Designing a nanobody against a DUF1905 domain-containing protein

The target was a DUF1905 domain-containing protein from the Parcubacteria group, possibly a single domain of it. Its binding site spanned strands, loops and a helix, combining exposed aromatic side chains with many lysines.

Target sequence: MKKVYSFGARVWLWPGIGGWHFVNVPDSISKDIRKNLGKGMIKIFASVGKTKWGTSLFPHKNSKAEFGYLISVKKIIRKKENIFENDTIKVVFNLK

Starting nanobody: QVQLVESGGGLVQAGGSLRLSCTASGRTSDIYAMAWFRQAPGKEREFLATVFYGIGSTYYMDSVKGRFTISRDKGKNTVYLQMDSLKPEDTAVYYCTADDEMTSEFDYWGQGTQVTVSS

Computed backbone of the complex, before any changes:
Amino acid sequence: MKKVYSFGARVWLWPGIGGWHFVNVPDSISKDIRKNLGKGMIKIFASVGKTKWGTSLFPHKNSKAEFGYLISVKKIIRKKENIFENDTIKVVFNLK
Amino acid sequence: QVQLVESGGGLVQAGGSLRLSCTASGRTSDIYAMAWFRQAPGKEREFLATVFYGIGSTYYMDSVKGRFTISRDKGKNTVYLQMDSLKPEDTAVYYCTADDEMTSEFDYWGQGTQVTVSS
């Protein structure tokens, strides 16, 4: 049975010219995933609003050098759901 | 949309080196990350390393950190995995994967390339 996670998070811009948008997975969820699956890049099914897509939890150290995961908020998703930088969105995902 | 082809696998003795390549073709302009995984017989696919295409940030699993180096060419279409100080436990099929901004499907995956490290 695949565990489902849900959280709200602020959309932020990856530094550089690509315009890539991410949200941080909360620490409590990241800890649960690390405990059961380790620290690697993990395939997931994600949804925001009415849109679902396949993507990955990307391992990343935050500005405090703490381990965590990022989820990309892809351009096609942002267009469908009218999402912009600094919006707070509700993300639902389960592991692949 | 994106096709990935791995190459550079083979047989090598312990302590040796190999350089794997992964070439992306198709709709590649929106790729924001590429990664390497491996799968040994009877085991689950294991994440090894990733590179983000913006500022070129990398992340490595502890099991390969210091021995493996992920890099990419300036054209964004090819990534490499330089594997040094190889051990028999590195024996696996190595897979390349990519993630991009334009698809609502899972990441693209290559067919894999076999690496065999003899003792």
């Amino acid at each position: 049975m695949k565990k489902v996670y849900s959280f709200g998070a602020r959309v932020w811009l990856w530094p550089g010219i690509g315009g890539w948008h991410f949200v941080n997975v909360p620490d409590s969820i990241s800890k649960d995933i690390r405990k059961n699956l380790g620290k690697g890049m993990i395939k997931i099914f994600a949804s925001v609003g009415k849109t679902k897509w396949g993507t990955s939890l990307f391992p990343h150290k935050n500005s405090k050098a703490e381990f965590g995961y990022l989820i990309s908020v892809k351009k096609i998703i942002r267009k469908k759901e009218n999402i912009f930088e600094n919006d707070t969105i509700k993300v639902v995902f389960n592991l692949k | 949309q994106v096709q990935l082809v791995e190459s550079g696998g083979g047989l090598v003795q312990a302590g040796g080196s190999l350089r794997l390549s992964c070439t992306a073709s198709g709709r590649t302009s929106d790729i924001y990350a590429m990664a390497w995984f491996r799968q040994a017989p009877g085991k689950e696919r294991e994440f090894l390393a990733t590179v983000f295409y913006g500022i070129g940030s990398t992340y490595y699993m502890d099991s390969v950190k210091g021995r493996f180096t992920i890099s990419r060419d300036k054209g964004k279409n090819t990534v490499y995995l330089q594997m040094d100080s190889l051990k028999p436990e590195d024996t696996a099929v190595y897979y390349c994967t990519a993630d991009d901004e334009m698809t609502s499907e899972f990441d693209y995956w290559g067919q894999g390339t076999q690496v065999t490290v003899s003792s």

Residues are numbered sequentially along each chain, not by an antibody scheme. All complexes were modeled, and the outcomes were predicted from them rather than measured.

Initially, binder Y32 in CDR1 and F52 in CDR2 lay against an aromatic patch made of target W14, W20, F22 and F58. The binder's framework covered target M41, while CDR3 ran past target G54 to S56 and K74 to R78. Each variant below carried mutations of the parent sequence, meaning the best nanobody up to that point, and was compared with it.

1. D99V+E101S scored far below the parent sequence. Binder D99 had formed a salt bridge with target K74, and binder E101 another with target R78. The variant could not be placed reliably on the target. Removing acids from opposite a basic surface may have contributed, but the effects of the two mutations could not be separated.

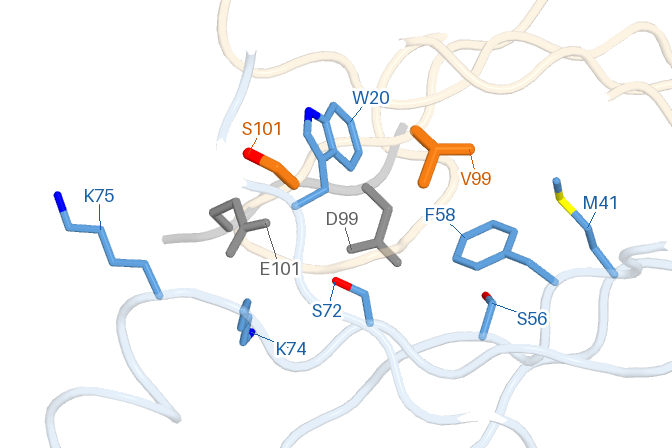
Binder D99V+E101S, with old side chains in gray, new ones in orange, and target residues including W20, F58, K74 and K75 in blue. Only one of the repeated predictions is pictured each time, with dashes for its possible hydrogen bonds; the text counts only contacts that most of the models share.

2. Y32N was predicted to be very harmful. The CDR1 tyrosine had rested against target W20, F22 and F58 and hydrogen-bonded to target S72. With asparagine, no dependable binding arrangement emerged, suggesting that a small amide was a poor substitute for a ring beside this aromatic patch.

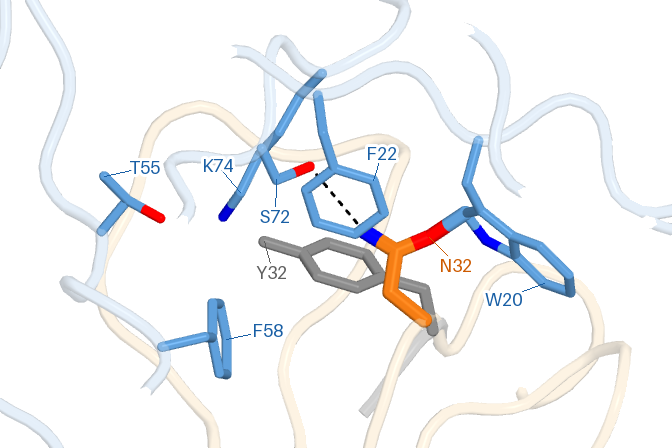
Binder Y32N among target W20, F22, F58 and S72.

3. D99E was predicted to boost binding and became part of the parent sequence. This CDR3 acid switched its salt bridge from target K74 to K43, kept its contacts with target T55 and F58, and added hydrogen bonds to target S56, including its backbone. The reach of one extra methylene probably allowed this network, apparently outweighing contacts lost by binder D100, D107 and W109.

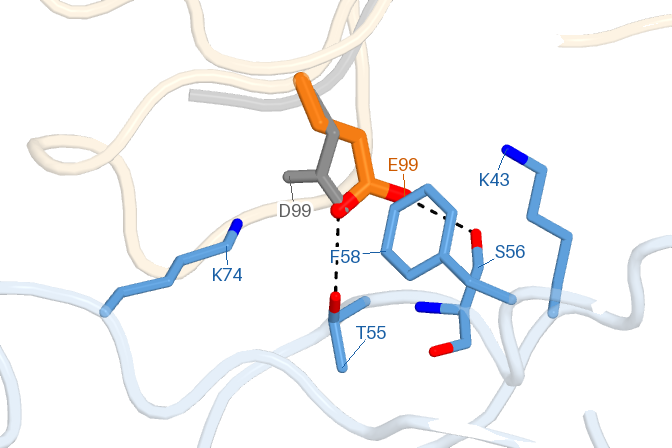
Binder D99E with target K43, T55, S56, F58 and K74.

4. I31Y+Y59D was greatly inferior by the score. Binder I31 had only grazed target W20, whereas binder Y59 in CDR2 had lain against target P59, K61 and F67 and hydrogen-bonded to the backbone of target K39. The variant's placement was uncertain. Putting a short acid against that largely nonpolar surface was a plausible cause, although added bulk at binder position 31 could also have mattered.

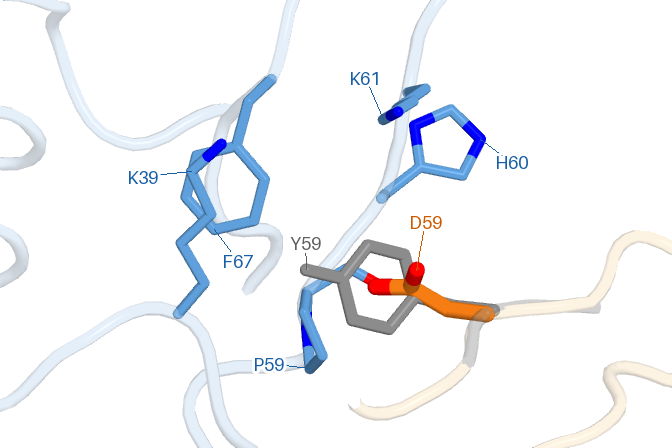
Binder Y59D, overlaid on the parent's pose, near target K39, P59, K61 and F67.

5. T103Y scored about level with the parent sequence and was not adopted. Both residues hydrogen-bonded to target K74 through the CDR3 backbone. Such a bond needs no particular side chain, which may explain why the ring made little difference.

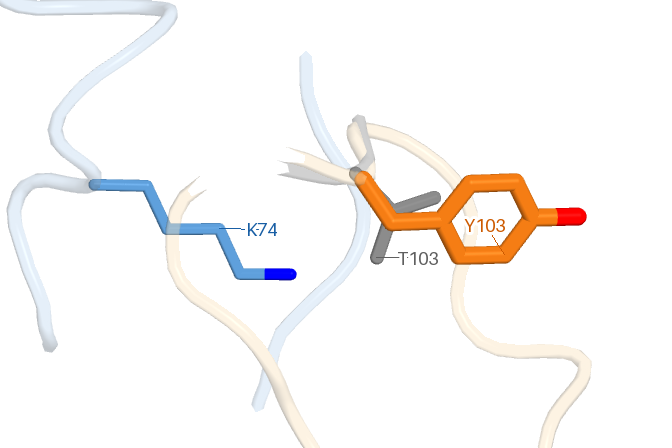
Binder T103Y beside target K74.

6. F52W+Y59I+F106T was predicted to diminish binding. Despite its larger ring, binder W52 lost target W14, and binder I59 retained only target P59. In CDR3, T106 scarcely reached a surface that phenylalanine had covered, comprising target I44, F45, G54 and K96. Packing thinned at all three positions, so no single mutation could be blamed.

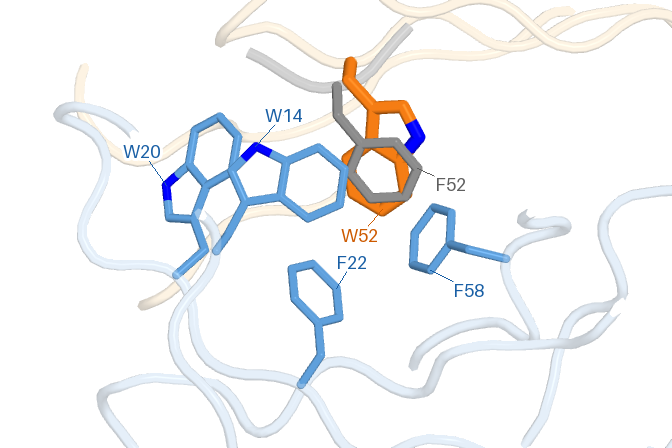
Binder F52W with target W14, W20, F22 and F58.

7. Y32H was predicted to be harmless, but offered no gain and was not kept. Histidine stayed against target W20 while giving up target F22, F58 and S72. Binder E99 also lost its bonds to target K43 and S56, as CDR3 gained contacts with target S72 and K74. Given the asparagine result, a flat ring against target W20 may have been the main requirement here.

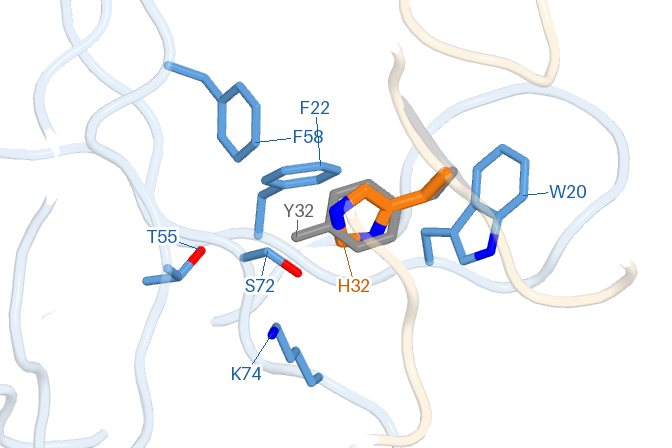
Binder Y32H near target W20, F22, F58 and S72.

8. Y59F left the score essentially unchanged, so the tyrosine stayed. Phenylalanine preserved the packing with target P59, K61 and F67 but could not hydrogen-bond to target K39, implying that the ring mattered more than the hydroxyl. Binder F106 also lost several contacts without evident cost.

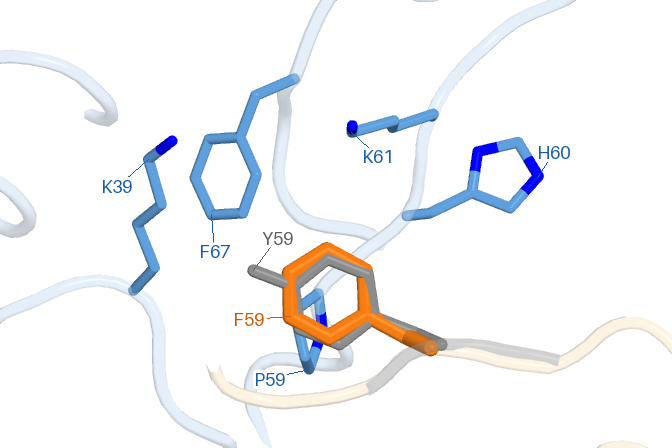
Binder Y59F beside target K39, P59, K61 and F67.

9. Y59F+E101M+E105L scored below the parent sequence. Binder M101 still touched target W20, but lacked the salt bridge to target R78 and the backbone bond to target I76. Binder L105 gained packing with target W53. Since Y59F alone had been neutral, the cost probably came from CDR3, where two acids were removed near a positively charged surface.

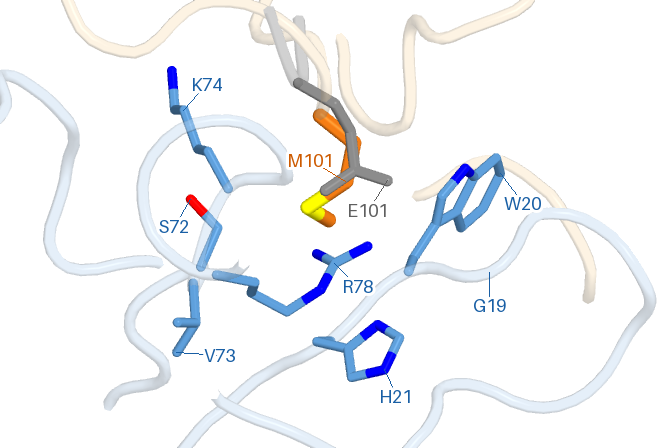
Binder E101M with target W20, S72, K74 and R78.

10. S57G+Y59F was predicted to be neutral and was not carried forward. Glycine in CDR2 surrendered most of serine's contact with target W14, while binder F59 again preserved the ring's packing. The serine side chain therefore seemed to contribute little.

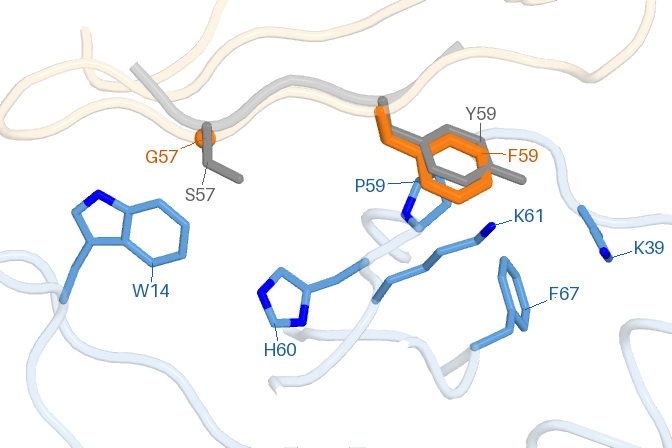
Binder S57G+Y59F near target W14, P59, K61 and F67.

11. S57Q+T103S was neither superior nor inferior by the score, and the parent sequence stood. Glutamine met target W14 as serine had, and binder S103 maintained the backbone bond to target K74. Both positions again appeared tolerant of different side chains.

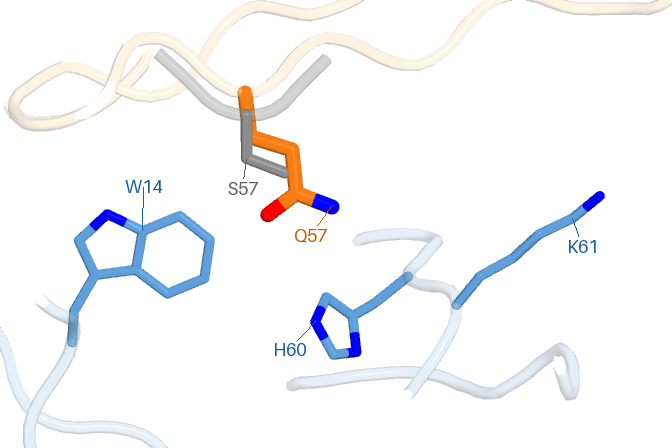
Binder S57Q beside target W14, H60 and K61.

12. E99S+F106V scored on a par with the parent sequence and was set aside. Binder S99 touched target F58 but lost the polar network with target K43, T55 and S56, while binder V106 sat against target K43 and G54. New hydrogen bonds from binder E105 and D107 may have compensated, but the contacts did not clearly explain why losing the glutamate cost so little.

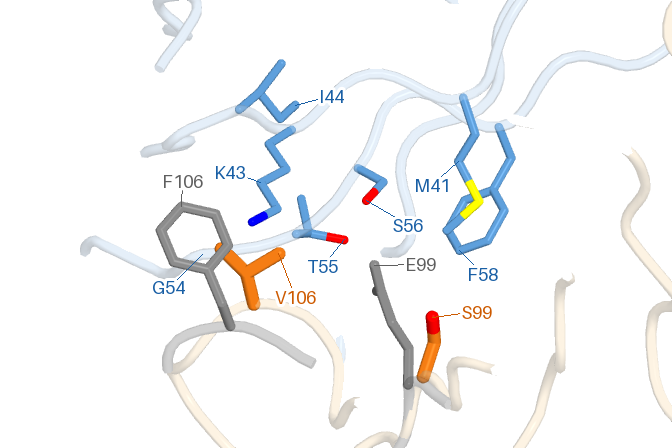
Binder E99S+F106V with target K43, G54, T55, S56 and F58.

13. E101A+F106Y was predicted to be harmful. Like methionine before it, alanine at binder position 101 lost the links to target R78 and I76. Binder Y106 made no lasting contact, and the salt bridge of binder E99 moved from target K43 to K74. The result fitted a preference for an acid at binder position 101, although that mutation was again not isolated.

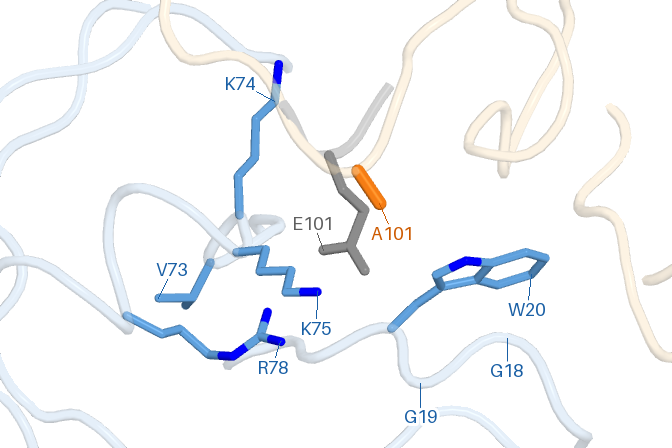
Binder E101A near target W20, K74, K75 and R78.

14. E101D+S104W scored above the parent sequence, and both mutations were retained. Aspartate preserved the salt bridge to target R78 and the backbone bonds to target K75 and I76. Binder W104 kept its backbone bond to target G54 and traded contact with target W53 for target T51, I76, I77 and K80. Broader nonpolar contact with the helix was a likely benefit, though the shorter acid may also have helped.

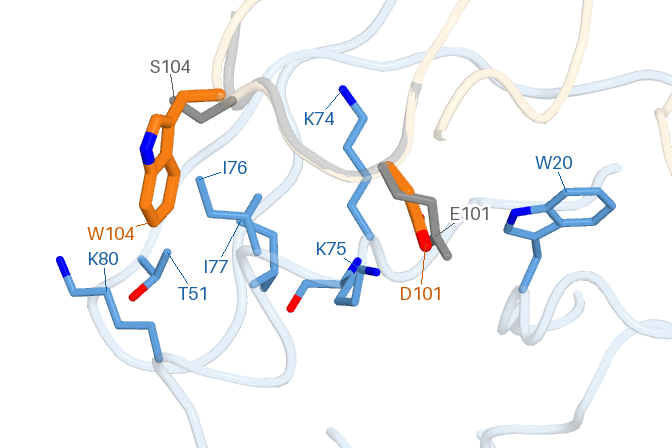
Binder E101D+S104W with target T51, K75, I76, I77 and K80.

15. T50L+M102Y+W104I was predicted to be helpful and became the parent sequence. In CDR2, T50 had only brushed target M41, whereas leucine reached the nonpolar target residues F58 and P59. Binder Y102 added a hydrogen bond to the existing packing with target K75. Binder I104 lay against target W53 and I76, still bonded through its backbone to target G54. Better hydrophobic fit and new polar contacts, including a salt bridge from binder D107 to target K96, may have shared the credit.

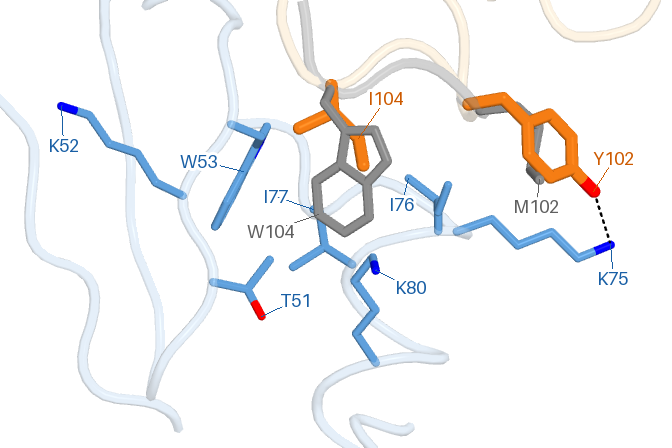
Binder M102Y+W104I beside target W53, K75, I76 and I77.

16. I31W+F52S was predicted to diminish binding sharply and was discarded. Neither new residue held a consistent contact with the target. Binder I31 had been marginal, but binder F52 had engaged target W14, F22 and F58, and its neighbors at the interface, binder Y32, F47 and S57, also lost packing. Removing that central ring was the likelier cause, although both variants with a bulky aromatic at binder position 31 fared badly.

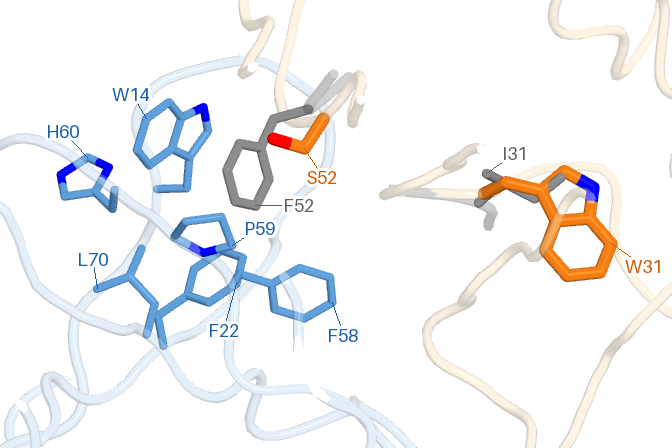
Binder I31W+F52S with target W14, F22, F58 and P59.

The best design overall carried T50L+D99E+E101D+M102Y+S104I. It scored far above the starting nanobody, and its interface was predicted with confidence.

Final sequence: QVQLVESGGGLVQAGGSLRLSCTASGRTSDIYAMAWFRQAPGKEREFLALVFYGIGSTYYMDSVKGRFTISRDKGKNTVYLQMDSLKPEDTAVYYCTAEDDYTIEFDYWGQGTQVTVSS

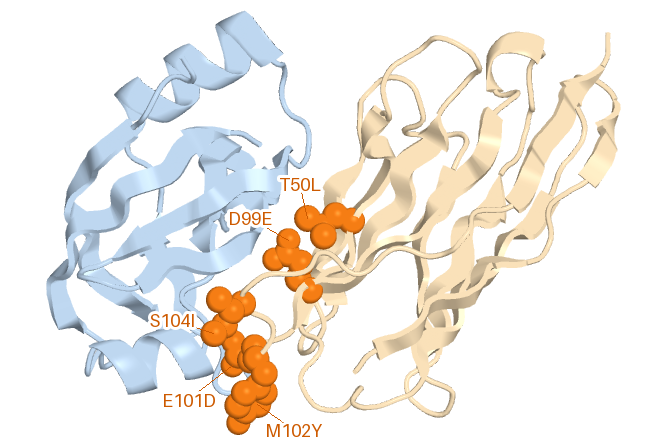
The whole final complex, with the target in pale blue, the binder in pale orange, and side chains that differ from the start as orange spheres.

Against the target's aromatic patch and the adjoining P59 and F67, the predictions favored rings at three binder positions: tyrosine or histidine at 32, phenylalanine at 52, and tyrosine or phenylalanine at 59. Leucine at binder position 50 extended this packing, while framework F37 and F47 covered target M41.

In CDR3, the predictions favored glutamate over aspartate at 99, reaching target K43 and S56, although serine was tolerated alongside F106V. The better designs also had an acid at binder position 101, whose backbone bonds to target K75 and I76 persisted in the final model even though its salt bridge did not. They gained tyrosine at 102 against target K75 and a hydrophobic side chain at 104 against target I76. The evidence for these three positions came only from combined mutations.

Binder positions 57 and 103 appeared permissive. Elsewhere, the predictions argued against asparagine at 32 and, less directly, against removing the rings at 52 and 59, removing the charge at 101, or placing a large aromatic at 31.